Design review of an antibody Fv against an ANR family transcriptional regulator

The target was an ANR family transcriptional regulator: MRLTYKTYAESAVKAEKKGHYLEAAKNWADAKRHTAVQKNIEYCQHRIDFCERHHFRLKSMSQEQTNETFR

The starting Fv, numbered sequentially along each chain, was: VH: QVQLVQSGAEVKKPGASVKVSCKGSGYTLEDDFIHWVRQAPGQRLEWIGEISDGFDFTRYNQKFKGRVTLTVDISASTAYMELSSLRSEDTAVYYCARSELYSFAFKIWGQGTLVTVSS VL: DVVMTQSPLSLPVTPGEPASISCRSSQSLQTFSGKNYLNWYLQKPGQSPQLLIYGGSKLASGVPDRFSGSGSGTDFTLKISRVEAEDVGVYYCMQDLRYPDTFGQGTKVEIK

Modelled complex:
């Protein structure tokens, strides 16, 4: 199957919805490489940045929240 | 022009609560995060928490566990920070700030609200 | 919490001279894509903080290009190529990668 911008972008969105932010960032990076449309390139870059940052923020927070949310 | 205008200074007794407002103009709160930061006299800036209504997302610095509540009234374009069980060490200037969508840095800051906690 | 350490804490300067402020973090602020989550703010006397630099080195809109940021990972530097009287105030580095967001102690820049 040929993979396109749409295929990678849809995979990235699915990964974001599952909370798999590193996987999402990888798929947004692949989507970015499969488009020449400047708006798409900029959008993908913003999603890459969000997903990577969110991964680190959730990782640092989830240890503390996991302890509290079991109550 | 984008602005954040905060409510006026407050004087409170220990054990009381304070609710500071942060009204935005020239933008919508839906897609951005509002952060709250405080600065006690002569001290460094201290992050309190963040809220986004559009992402249904609120996170707090655990230092304030159970004492701080962040809310947003989208129809009034206003964010609120409520801090309860006040202590003298909570005396500080409280700032709201809006992070930029793509840089995440705090580009727009409110003017600050002095909260004084004294017996 | 990520500890942010600034040096020096006090920096008297002569107008027209360069200035340099160091910031070190206790954990890396660099993500897998190479992006750094380190910001610089200036708080002028009696004012709210204002953003100078974001992403380690990117100049915020409206900020004079005499300000520059460099570094990566755990070591970052803010430079002012030629200090002006309006540059006095307290400079803070800040990380926004890991919860909670944290600031350095501040560096007070003042005219000699």

All structures and outcomes here were computed rather than measured, with each verdict on binding drawn from the scoring of a predicted interface.

The first trial made heavy-chain F104Q in CDR-H3, where the phenylalanine lay against target D49, F50 and R53. The variant was predicted to bind far worse than its parent, the starting design. The model could not place it reliably. A flexible, polar glutamine was probably a poor substitute for a broad ring on this stretch of helix.

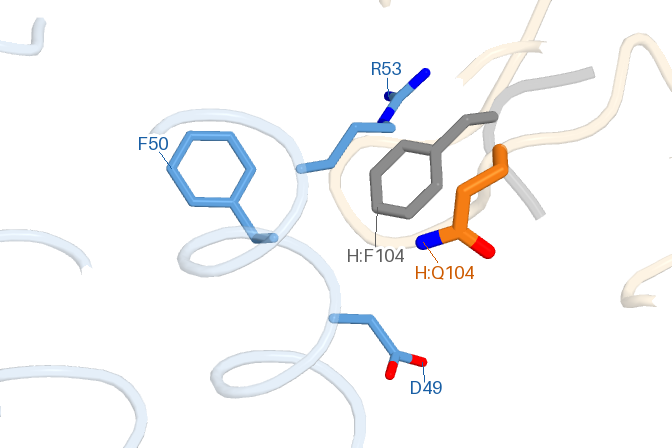
Heavy-chain F104Q beside target D49, F50 and R53, with the old side chain gray, the new one orange and target residues blue. The close-ups each come from a single predicted structure, whose polar contacts are dashed; the description keeps to bonds found in a majority of the models.

Light-chain Y99Q replaced a CDR-L3 tyrosine that touched target R57 and M61 and had a backbone hydrogen bond with S60. Computed binding was about the same, and the parent stayed. Glutamine kept only the R57 contact, but the pose shifted, and new contacts such as a salt bridge from heavy-chain E50 to target R53 may have compensated.

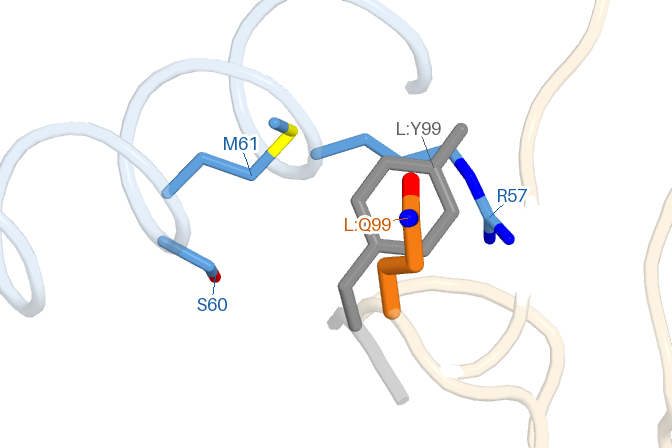
Light-chain Y99Q with target R57, S60 and M61.

The next trial combined heavy-chain R59N+F104W with light-chain L97W. On the target, the arginine had touched M61, the phenylalanine D49, F50 and R53, and the leucine R53 and F56. By the model, this variant was less likely to bind. Its pose was too uncertain to read. The bulky tryptophans may have crowded target R53, though no single edit could be blamed.

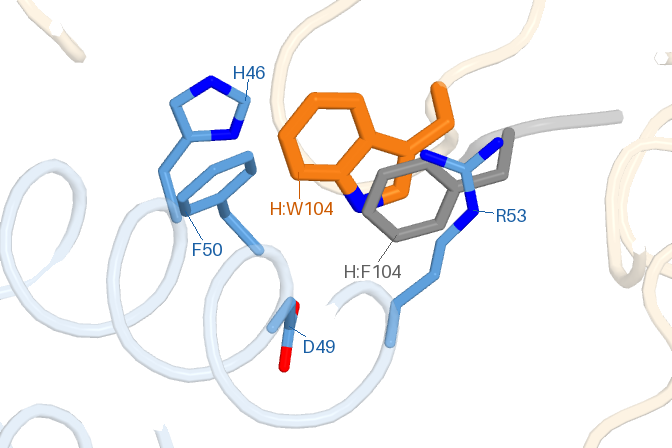
Heavy-chain F104W with target H46, D49, F50 and R53.

Heavy-chain Y102D, at a contact with target H46, was paired with light-chain D101E, at a salt bridge to target R57. Computed binding went down. The new aspartate still touched H46, and the glutamate reached both R53 and R57, but the pose moved and light-chain D96 lost its backbone hydrogen bond with target R57. Either that displacement or the missing ring could have outweighed the added charge pairing.

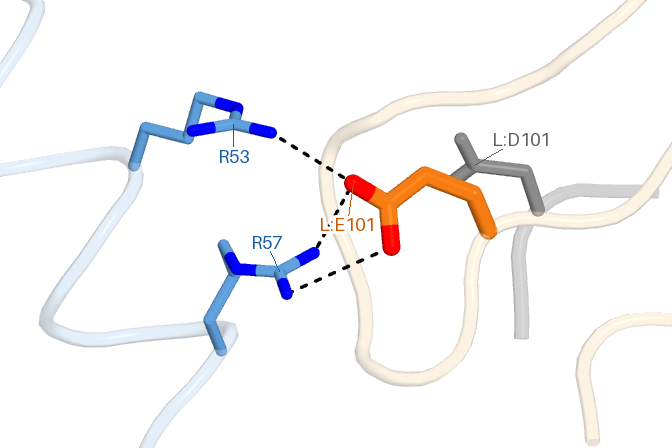
Light-chain D101E with target R53 and R57.

Heavy-chain F57Y came with light-chain Y37W+R98Y. The phenylalanine had rested on target H54, the tyrosine had touched target R53 and hydrogen-bonded to the D49 backbone, and the arginine had only grazed target F56, R57 and S60. This design was predicted to bind better and became the parent. Heavy-chain Y57 stayed on H54, light-chain W37 lost the hydrogen bond but covered D49 and R53, and light-chain Y98 settled against F56 and S60. Heavy-chain F33 and F55 also reached target F50. Broader aromatic packing and less positive charge near target R57 plausibly helped, but the edits were not tested separately.

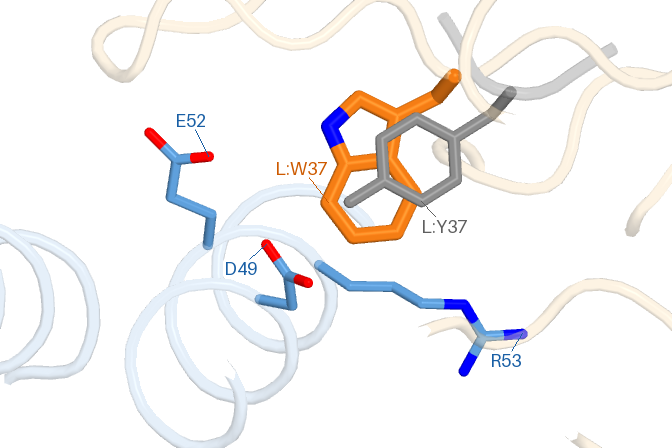
Light-chain Y37W with target D49, E52 and R53.

Light-chain Y99R changed the tyrosine that now touched target R57, M61 and E64, besides its backbone bond with S60. The score was essentially level, so the edit was left behind. Arginine held R57 and M61 while losing the other contacts, suggesting that its long aliphatic stem could stand in for the ring.

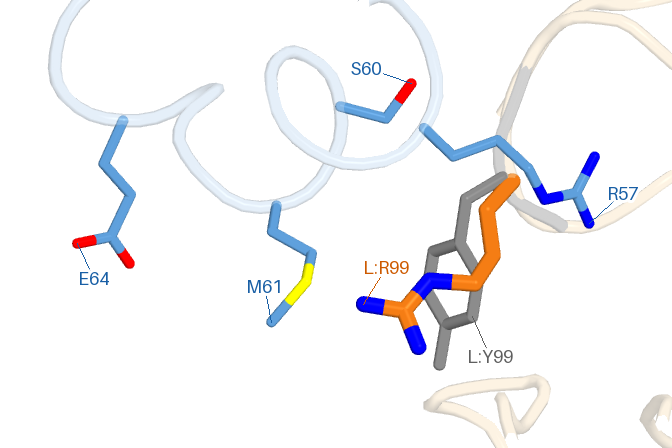
Light-chain Y99R with target R57, S60, M61 and E64.

Light-chain T31M+D101W replaced a threonine that hydrogen-bonded to target E52 and lay against E52 and F56, and an aspartate that in this parent paired with target R53 and R57. Computed binding fell sharply. No dependable pose emerged. Both edits put larger, hydrophobic groups where small polar ones had met target charges, so either could have been responsible.

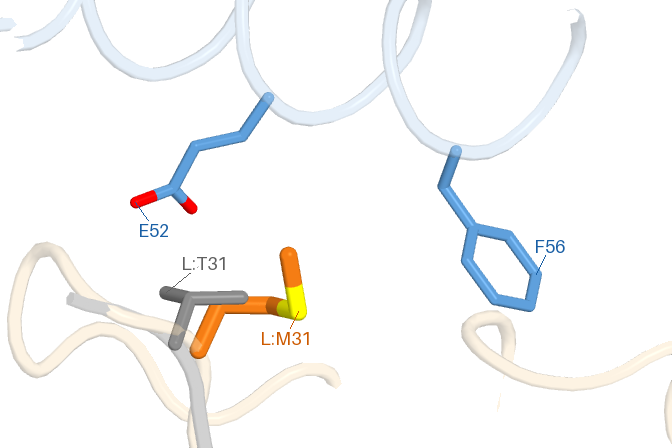
Light-chain T31M with target E52 and F56.

Heavy-chain E30D+E50R altered one glutamate that brushed target H46 and another that formed salt bridges with target R53 and R57. The variant was predicted to bind about as well as the parent, which was retained. Neither new residue made a lasting contact. In the shifted pose, light-chain D96 and Y99 gained hydrogen bonds with target R57, perhaps offsetting the lost salt bridges and some lost heavy-chain packing.

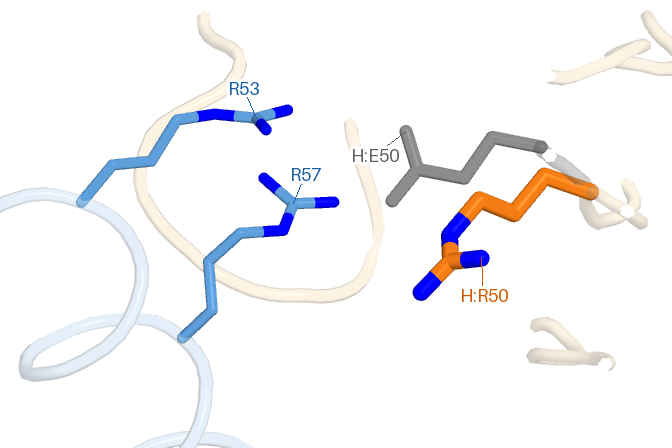
Heavy-chain E50R with target R53 and R57.

Heavy-chain S99E was tried with light-chain Y99L. The CDR-H3 serine had no stable target contact, while the tyrosine met target R57, S60, M61 and E64. The pair was superior by the score and was carried forward. The glutamate formed a salt bridge with target R53 as heavy-chain E50 lost its own, and the leucine kept all the tyrosine's partners except E64. The pose shifted, bringing heavy-chain F104 onto target H46 and light-chain L97 back onto R53. A better-placed acid was a plausible cause, although the leucine may also have contributed.

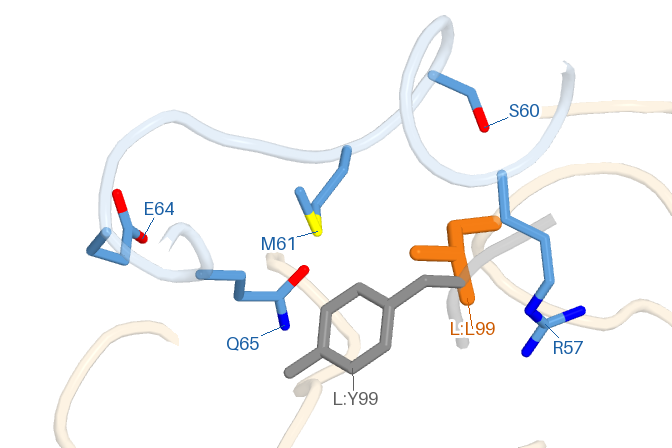
Light-chain Y99L with target R57, S60, M61, E64 and Q65.

In CDR-H2, heavy-chain D56I+R59K changed an aspartate with no regular target partner and an arginine resting on target M61. Computed binding hardly moved, and the parent stood. Isoleucine made no lasting contact and lysine only skimmed target L58 and M61, so the arginine's packing appeared to matter little.

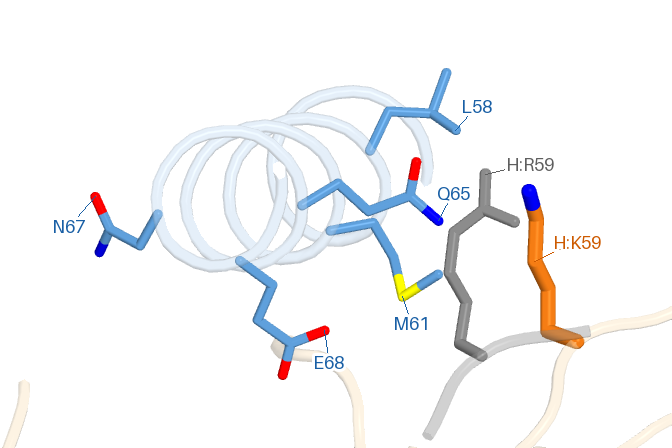
Heavy-chain R59K with target L58, M61, Q65, N67 and E68.

Heavy-chain F33I+Y102F+F104P followed. In the parent, the first of these positions had no persistent contact, the second touched target H46, and the third spanned target H46, D49, F50 and R53. The result was inferior by the score. Heavy-chain F102 touched target Y43 and H46, but neither the isoleucine nor the proline engaged, and the pose shifted. Losing the ring at position 104 seemed the likeliest cause, and proline may also have distorted the loop.

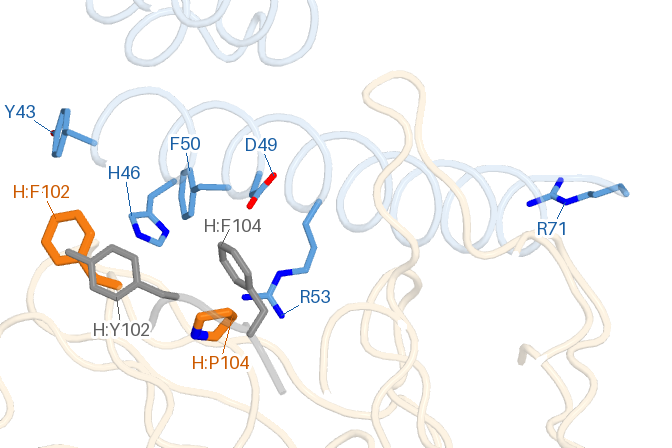
Heavy-chain Y102F+F104P with target Y43, H46, D49, F50, R53 and R71.

Heavy-chain Y57E+Y102F replaced the tyrosines lying against target H54 and H46, respectively. By the model, binding was about equally likely, and neither edit was kept. Phenylalanine preserved the H46 contact, which suggested that the hydroxyl was dispensable. In an adjusted pose, heavy-chain E57 and R59 hydrogen-bonded to target H54, apparently a fair exchange for aromatic packing.

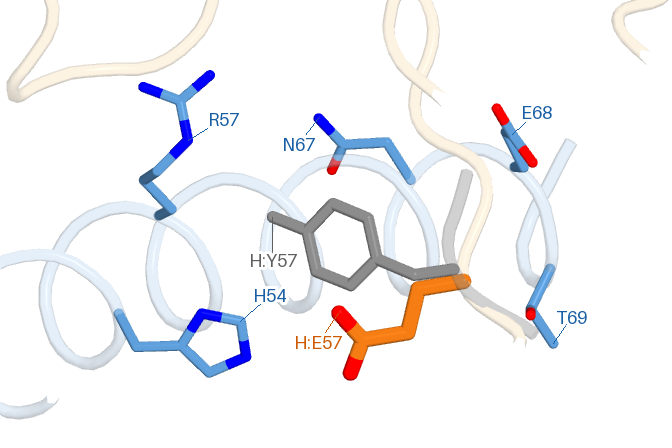
Heavy-chain Y57E with target H54, R57, N67, E68 and T69.

Heavy-chain F33I was then tried alone, at a CDR-H1 position with no consistent hold on the target. Predicted binding was about unchanged, and the parent remained. Isoleucine found no partner either. Together with the preceding trial, this pointed to heavy-chain F104P as the costly part of the earlier triple edit.

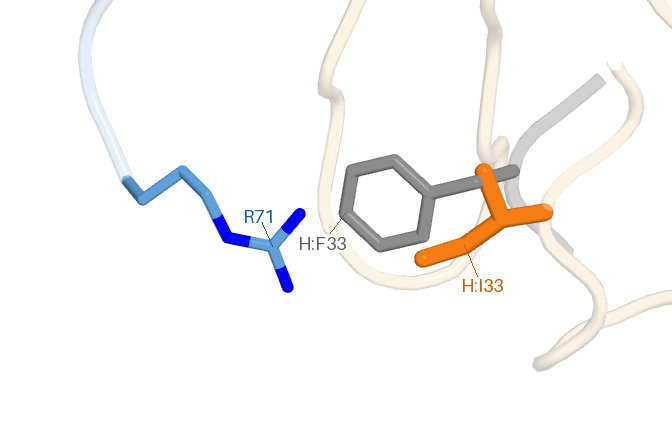
Heavy-chain F33I with target R71.

Heavy-chain D56G removed a side chain that had no sustained target contact. The variant scored on a par with the parent and was not adopted. Glycine, like isoleucine before it, stayed out of the interface, which probably explained the tolerance.

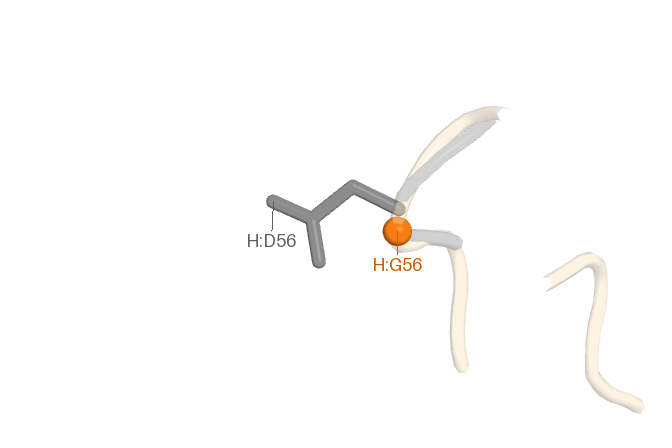
Heavy-chain D56G, with the old binder laid onto the new pose and no target residue near enough to draw.

Heavy-chain F104P was next paired with light-chain D96G. The phenylalanine had covered target H46, D49, F50 and R53, and the aspartate had backbone hydrogen bonds with target R53 and R57. The model rated this design far less likely to bind. Proline again lost the ring's contacts, and new packing by heavy-chain F33 and F55 did not rescue it. Glycine kept the backbone bonds, but removing an acid near the arginines, or loosening CDR-L3, may have added to the cost.

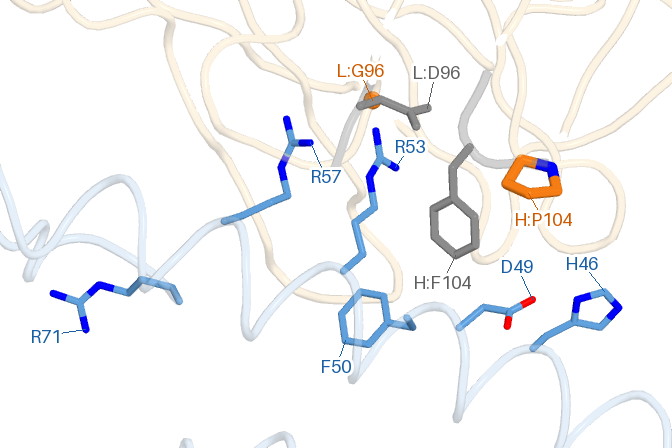
Heavy-chain F104P and light-chain D96G with target H46, D49, F50, R53, R57 and R71.

Light-chain F32P changed a CDR-L1 residue that touched target L22 and F56 and had a backbone hydrogen bond with E52. Computed binding went up, and the edit was kept. Proline sat against E52 and F56, giving up L22 and the hydrogen bond. The contacts alone did not explain the gain, though proline may have steadied the loop beside target E52.

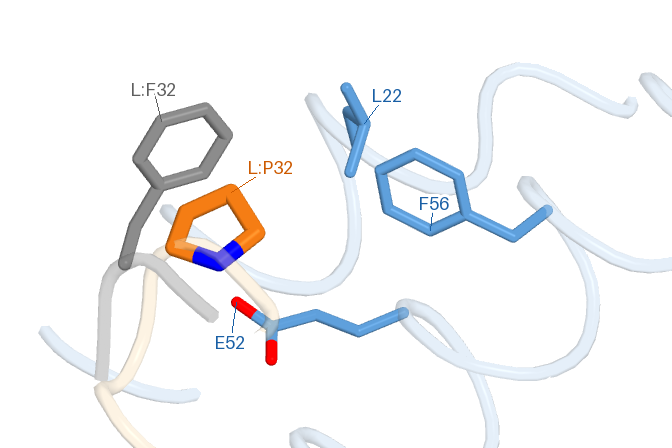
Light-chain F32P with target L22, E52 and F56.

The best design overall carried heavy-chain F57Y+S99E and light-chain F32P+Y37W+R98Y+Y99L. It was predicted to bind far better than the start, with a confidently modelled interface. Its sequence was: VH: QVQLVQSGAEVKKPGASVKVSCKGSGYTLEDDFIHWVRQAPGQRLEWIGEISDGFDYTRYNQKFKGRVTLTVDISASTAYMELSSLRSEDTAVYYCAREELYSFAFKIWGQGTLVTVSS VL: DVVMTQSPLSLPVTPGEPASISCRSSQSLQTPSGKNWLNWYLQKPGQSPQLLIYGGSKLASGVPDRFSGSGSGTDFTLKISRVEAEDVGVYYCMQDLYLPDTFGQGTKVEIK

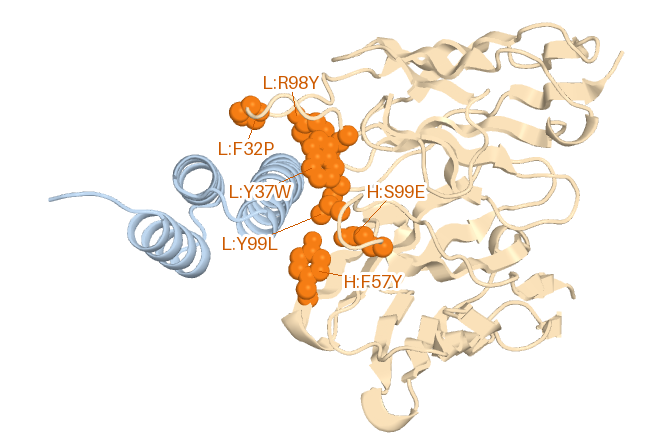
The whole final complex, with the target pale blue, the binder pale orange and side chains that differ from the start as orange spheres.

Overall, the predictions favored aromatic packing along the target's helical face and acids around its R53 and R57. The clearest preference was for phenylalanine at heavy-chain 104, over target H46, D49, F50 and R53. In the best design, heavy-chain E99 paired with target R53, heavy-chain E50 and light-chain D101 paired with R57, and light-chain D96 had backbone bonds with both. Light-chain T31 and S33 offered small polar groups to target E52, with proline favored between them. Light-chain W37 and Y98 supplied rings near target D49 and F56, though their support came only from a combined trial.

The predictions tolerated the substitutions tried at heavy-chain 33, 56 and 57 and light-chain 99, along with lysine at heavy-chain 59, phenylalanine at heavy-chain 102 and even heavy-chain E30D+E50R. They argued against replacing heavy-chain F104, since every variant that did so scored worse. With less certainty, because these edits came in combinations, they also argued against aspartate at heavy-chain 102, glycine at light-chain 96 and larger side chains at light-chain 31, 97 and 101.